User: Here is the target, a DUF3304 domain-containing protein from Pseudomonadota: MTSLTAFLWLVGCDAVLSQSRTVCVTGYNEHERGIHEYWLDDENKAGCHGNPPGRDVDQVFGGGGGFVCGCNVEPGKQVSLFWEFVQTPEDFDAKVPPEQRTVQVTIPQPESPSSRYLRVYFMEDGSTPLQWVDDMSAPELIPRKRESRV

And the starting minibinder: GGWDVEVEILENESGKDYIRITVESKDGMQRHILDIPFDSSASDIRFYIMYDLDRFDVDAEDTFERAMRLKASR

Computed backbone of the complex, before any changes:
Amino acid sequence: MTSLTAFLWLVGCDAVLSQSRTVCVTGYNEHERGIHEYWLDDENKAGCHGNPPGRDVDQVFGGGGGFVCGCNVEPGKQVSLFWEFVQTPEDFDAKVPPEQRTVQVTIPQPESPSSRYLRVYFMEDGSTPLQWVDDMSAPELIPRKRESRV
Amino acid sequence: GGWDVEVEILENESGKDYIRITVESKDGMQRHILDIPFDSSASDIRFYIMYDLDRFDVDAEDTFERAMRLKASR
Repeated sequence: MTSLTAFLWLVGCDAVLSQSRTVCVTGYNEHERGIHEYWLDDENKAGCHGNPPGRDVDQVFGGGGGFVCGCNVEPGKQVSLFWEFVQTPEDFDAKVPPEQRTVQVTIPQPESPSSRYLRVYFMEDGSTPLQWVDDMSAPELIPRKRESRV
Repeated sequence: GGWDVEVEILENESGKDYIRITVESKDGMQRHILDIPFDSSASDIRFYIMYDLDRFDVDAEDTFERAMRLKASR
């Protein structure tokens, strides 16, 4: 009796400390090239994916309008982020393989208990920061105009 | 469940027109957006639609025809 009680107590503690979250993900893309598809933690079938378009000349980011909900993440977990760029018709016809990338990212800790939305950024330098937000329409995240080329 | 497809012609902040195709799940849990430059050729517009929308159970041929109809009306 004593051993079973202690075991159940320890199992309960571990379950409380091990938290996954179901969130919506949205991609933001600093590349001029569109992202045909990205997958976050697809090895665990997390359901986290998207296809942010490339930025226009006067935007800082393309994307922000598309989303996928039902995405399962665990803050603090290191996972794979995979993406593939859109091909031109010429490259597709010439059978050029699509350009693909894979990086390891750590799911950040949310800043508040109400953070239920995760942004994935695709920066031109190849970095992929992740950002928790409290809602889909966070006021500070508006695609910014790139400085004009004259 | 199916998908809802919207096709519209929009203008970006620099005044350039583009075609936006929005595919939404009927349960509201997913939204997919495809933007194509307005001045793209018909063959390029068809390519981007067929290439991108193949992953959805939607009528991509009808979507292409709707896009071309809207483009011609502008």

How does it sit?

Reply: Binder Met29 and Arg31 pair backbones with target Cys69 and Phe67. Binder Phe47, Tyr48 and Tyr51, on a helix, cover target Pro89, Phe92 and His36, while binder Arg55 forms a salt bridge with target Glu37. All structures and outcomes here are computed predictions about the interface, not measurements.

User: In R31E+I33Q, both original residues touch target Gly65 and Gly66, and Arg31 also meets Phe67. What is the predicted impact on binding strength?

Reply: Predicted strength falls sharply, leaving no reliable pose. These shorter or more polar side chains may cover the glycines poorly.

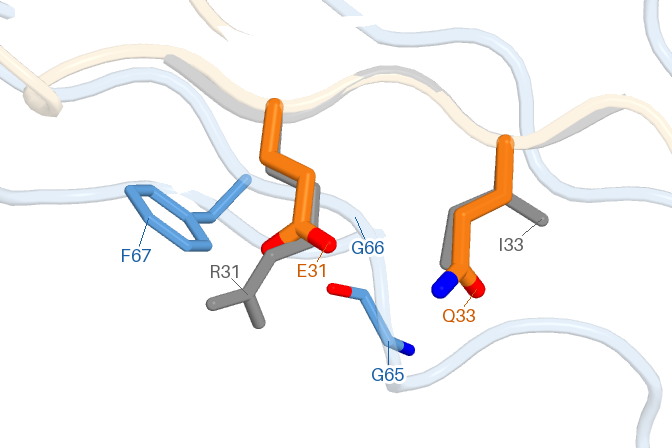
R31E+I33Q overlaid on the earlier pose, with old side chains gray, new ones orange, and target Gly65, Gly66 and Phe67 blue. In every panel, a dashed line is a polar contact in that particular model; the text goes by what most predictions agree on, which may be fewer bonds.

User: Gln30 rests on target Val68, Tyr51 on target His36 and Phe92. Before I order Q30A+Y51F, is it expected to hurt binding?

Reply: Yes, predicted binding suffers badly. The binder's placement becomes uncertain, and either trimming Gln30 or removing the tyrosine hydroxyl could be responsible.

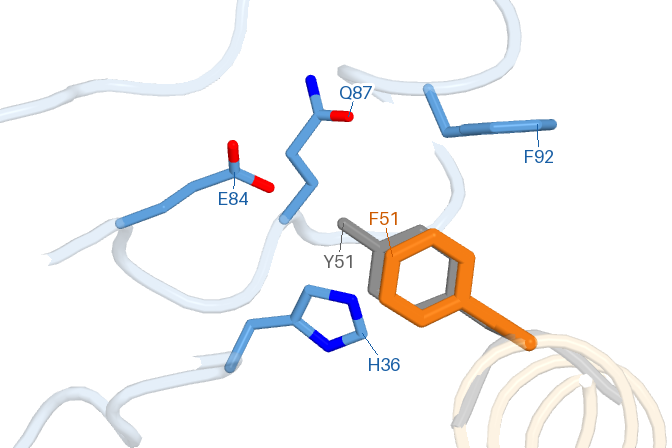
Y51F overlaid on the earlier pose, beside target His36, Glu84, Gln87 and Phe92.

User: Would Q30L+Y51V, at those same contacts, be predicted to bind less well than the current lead?

Reply: Yes, far less well, with no dependable pose predicted. Valine probably lacks the ring's reach, though leucine may contribute.

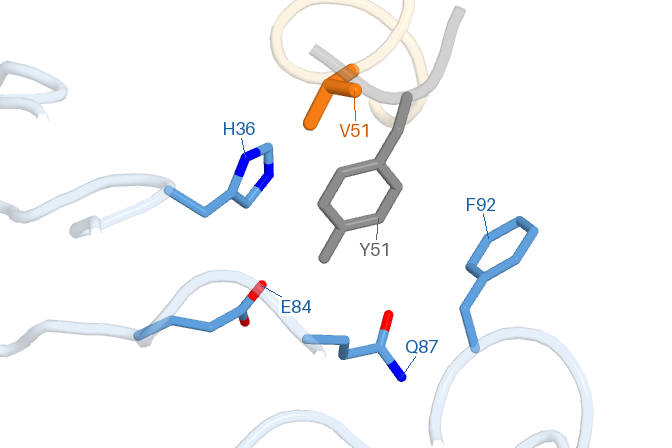
Y51V with target His36, Glu84, Gln87 and Phe92.

User: Asn12 hydrogen-bonds to target Asp56, and His32 to target Asn51. How does N12R+H32F affect modelled binding?

Reply: Modelled binding strengthens, and this becomes the current lead. Phe32 lies across target His49, Gly50, Asn51 and Val68, while Arg12 only grazes the target's Asp56 loop. That suggests broader ring packing drives the gain, although neither swap is tested alone. Binder Tyr18 and Tyr51 gain hydrogen bonds to target Asp56 and Glu84 respectively, and Arg55 loses one to target His36's side chain.

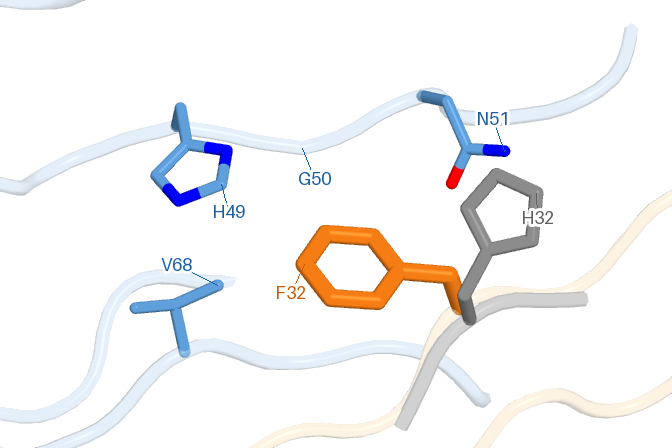
H32F with target His49, Gly50, Asn51 and Val68.

User: Tyr48 now touches target Val86 and Pro89, and Asp52 hydrogen-bonds to target His36. Should I expect Y48L+D52S to hurt?

Reply: No, it is predicted to be essentially neutral, so the lead stays. Leu48 just brushes target Val86, Ser52 hardly reaches target His36, and Tyr51 loses its bond to target Glu84. The lost contacts appear dispensable.

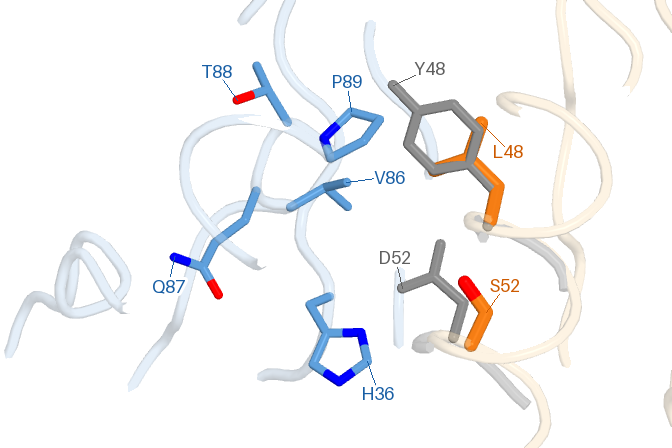
Y48L+D52S with target His36, Val86, Gln87, Thr88 and Pro89.

User: Ser14 skims target Asp56 through Asp58, and Gln30 meets target Val68. Would S14A+Q30E bind less well in the model?

Reply: Yes, modelled binding is much weaker, without a clear placement. A charge beside nonpolar target Val68 may be costly, but this step cannot separate the swaps.

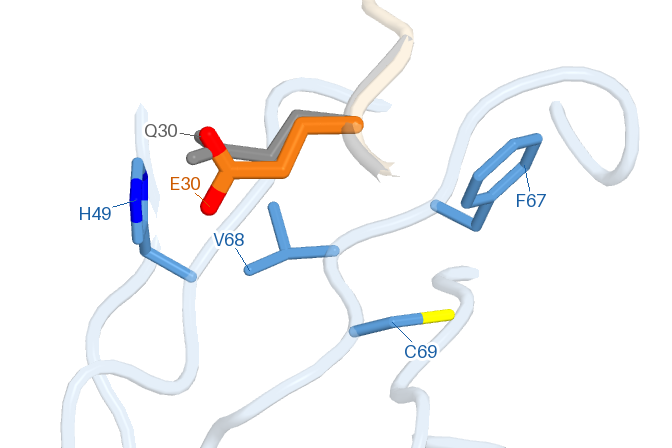
Q30E overlaid on the earlier pose, beside target His49, Phe67, Val68 and Cys69.

User: Met29 lies against target Cys69, Phe47 against target Thr88, Pro89 and Phe92. What is the predicted effect of M29V+F47Y?

Reply: Computed binding drops steeply, and no trustworthy pose emerges. Valine may cover the cysteine poorly, or the added hydroxyl may not suit Phe47's largely nonpolar patch.

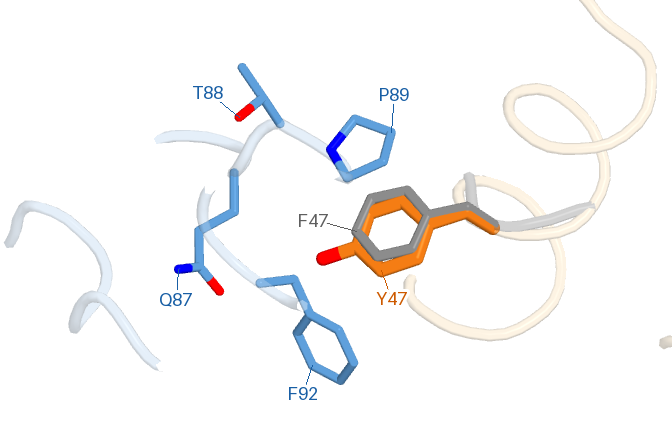
F47Y overlaid on the earlier pose, beside target Gln87, Thr88, Pro89 and Phe92.

User: Tyr51 contacts target His36, Glu84 and Phe92, and Arg55 holds target Glu37 and His36's backbone. Before ordering Y51H+R55K, should I expect harm?

Reply: Yes, a large predicted loss, with the pose unresolved. Histidine offers less packing surface, and lysine keeps the charge but perhaps misses arginine's hydrogen-bonding geometry.

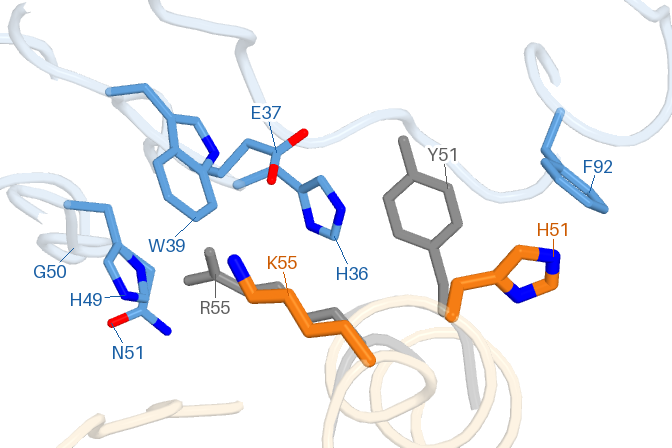
Y51H+R55K overlaid on the earlier pose, near target His36, Glu37, Trp39 and Phe92.

User: Tyr18 hydrogen-bonds to target Asp56, and Arg31 runs along target Gly65 through Phe67. Would Y18R+R31Y be expected to trail the current lead?

Reply: Yes, by a wide predicted margin, and its placement is unclear. Arginine should suit an aspartate, so I suspect the bulky Tyr31 disturbs strand pairing.

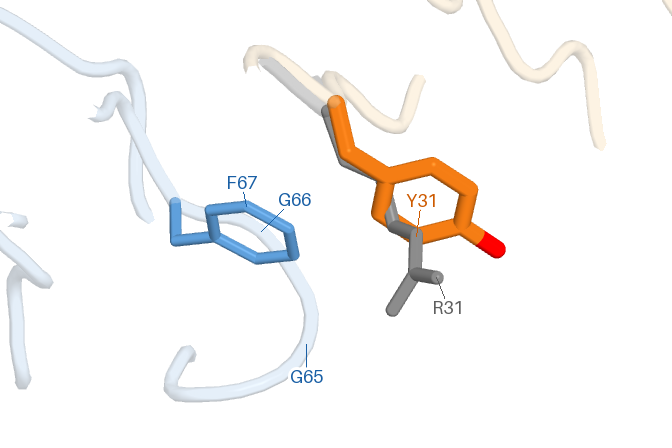
R31Y with target Gly65, Gly66 and Phe67.

User: Phe32 covers target His49 through Asn51 and Val68, and Arg55 engages target His36 and Glu37. What does F32Q+R55Y do to predicted affinity?

Reply: Predicted affinity decreases greatly. Gln32 keeps only target Asn51, hydrogen-bonding to its backbone, and Tyr55 scarcely reaches arginine's partners. Binder Glu13 gains a backbone hydrogen bond to target Asp58, while Tyr51 loses target Glu84. Losing both ring packing and the salt bridge probably outweighs the gains.

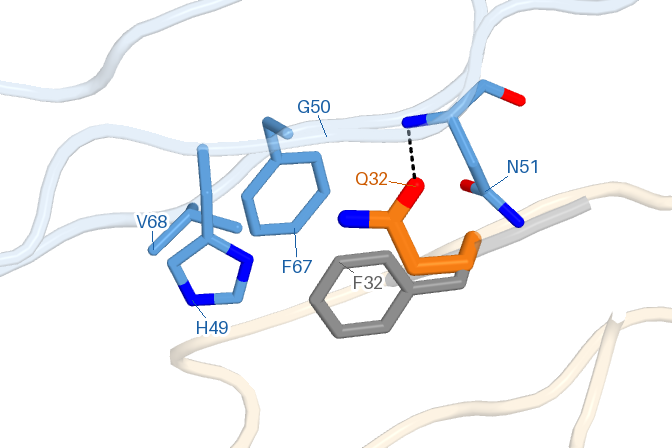
F32Q with target His49, Gly50, Asn51, Phe67 and Val68.

User: Asp35 grazes target Pro53, and Phe47 sits on target Thr88, Pro89 and Phe92. Is D35P+F47E predicted to hurt?

Reply: Yes, modelled binding suffers severely, with no credible pose. Proline may distort the binder's strand, and glutamate would bring charge to a greasy patch.

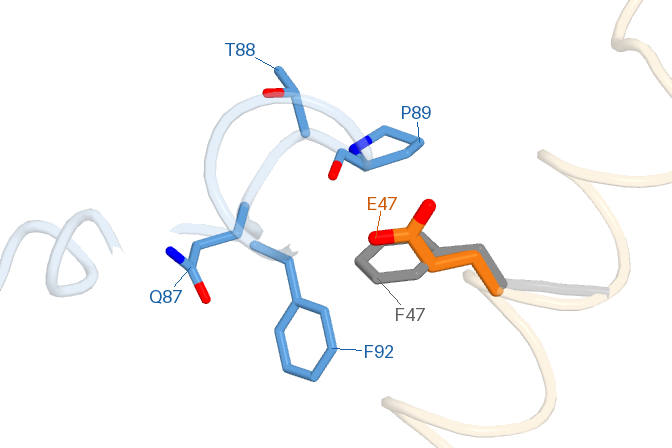
F47E overlaid on the earlier pose, beside target Gln87, Thr88, Pro89 and Phe92.

User: Tyr48 meets target Val86 and Pro89, and Tyr51 target His36, Glu84 and Phe92. Would Y48F+Y51S be predicted to bind less well?

Reply: Yes, much less well, and the prediction cannot place it reliably. Since position 48 tolerates leucine, losing Tyr51's ring is the likelier cause.

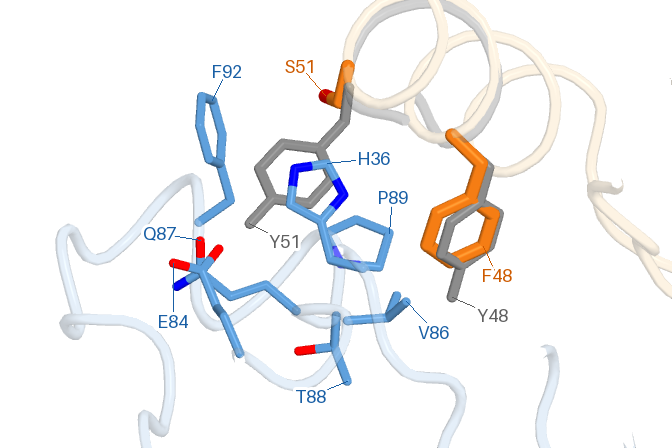
Y48F+Y51S overlaid on the earlier pose, near target His36, Glu84, Val86, Pro89 and Phe92.

User: Ser14 skims the target's Asp56 loop, and Arg55 holds target His36 and Glu37. What is the computed impact of S14F+R55H?

Reply: Computed binding weakens dramatically, leaving the pose in doubt. Short, mostly neutral histidine probably cannot keep the salt bridge, and Phe14 might crowd the loop.

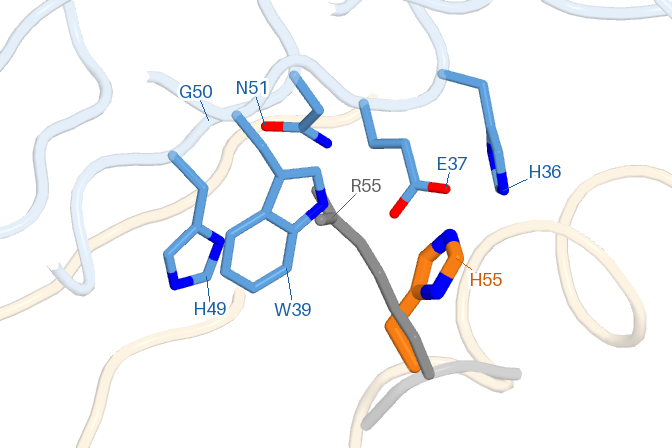
R55H overlaid on the earlier pose, near target His36, Glu37 and Trp39.

User: Tyr18 bonds to target Asp56, while Ile33 touches target Gly65 and makes a backbone hydrogen bond to target Asn51. Before I order Y18K+I33L, is it expected to hurt?

Reply: No, it is predicted to help, and becomes the current lead. Lys18 forms a salt bridge with target Asp56. Leu33 keeps isoleucine's contacts and adds target Pro53 and Gly66, and binder Asp35 settles against that proline too. Charge pairing and a better nonpolar fit may both contribute.

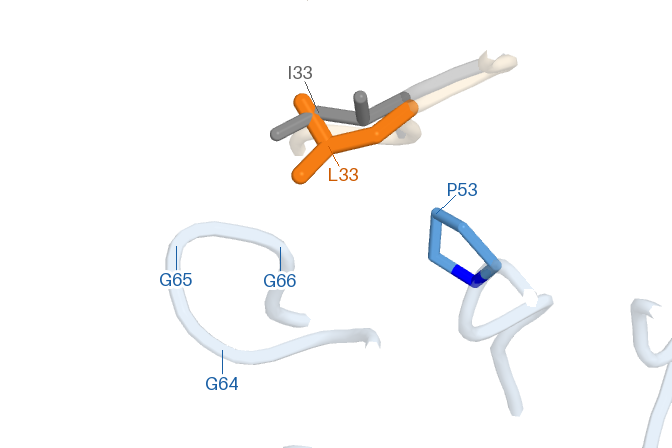
I33L with target Pro53, Gly64, Gly65 and Gly66.

User: Arg55 still holds target His36 and Glu37, while binder Arg74 has no consistent partner. Would R55G+R74Q be expected to bind less well?

Reply: Yes, predicted binding is far weaker, with no settled pose. Removing Arg55's salt bridge is the more plausible cause.

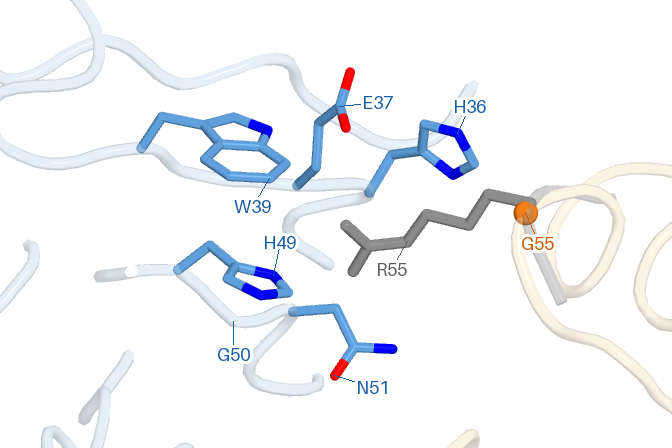
R55G overlaid on the earlier pose, near target His36, Glu37 and Trp39.

User: Asp35 rests on target Pro53, and Asp52 hydrogen-bonds to target His36. How does D35E+D52I change predicted binding?

Reply: Predicted strength is about the same, so neither swap is kept. Glu35 retains target Pro53 but nears the like-charged target Asp56. Ile52 gives up the hydrogen bond for glancing contacts, while Tyr51 gains target Val86 and Gln87. Gains and losses may cancel.

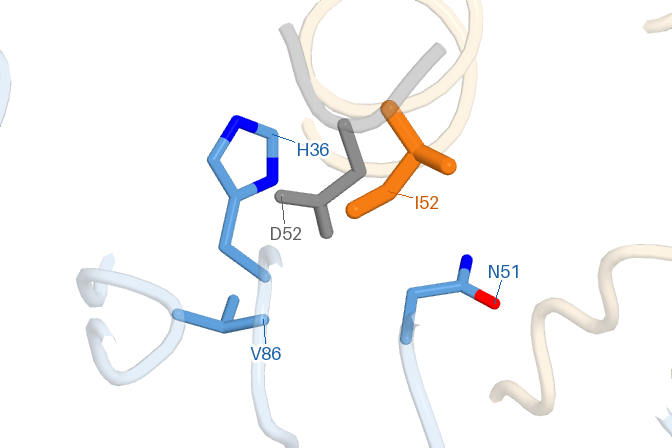
D52I with target His36, Asn51 and Val86.

User: Which design comes out best?

Reply: The one carrying N12R+Y18K+H32F+I33L, predicted to bind far better than the start, with a confidently modelled interface: GGWDVEVEILERESGKDKIRITVESKDGMQRFLLDIPFDSSASDIRFYIMYDLDRFDVDAEDTFERAMRLKASR

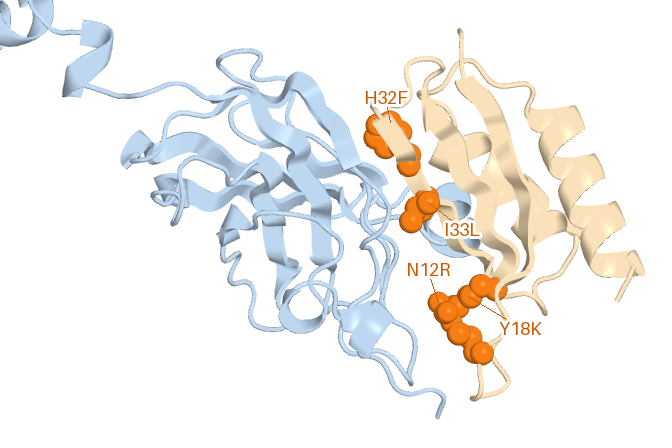
The final complex, with the target pale blue, the binder pale orange and changed side chains as orange spheres.

User: What does this target want from a binder?

Reply: The predictions favor a binder strand paired with target Phe67 and Cys69, keeping Met29, Gln30 and Arg31, followed by a nonpolar aromatic ring at 32 and leucine at 33. Positive side chains at binder positions 12 and 18 suit target Asp56, which forms salt bridges with both in the final model. Binder Phe47 and Tyr51 supply rings against target Phe92, and Arg55 pairs with target Glu37.

Binder positions 35, 48 and 52 tolerate some change. Because swaps come in pairs, individual blame is inferred, but the predictions argue against acidic side chains at 30, 31 or 47, proline in the strand, and replacing Phe47, Tyr51 or Arg55, even with close relatives.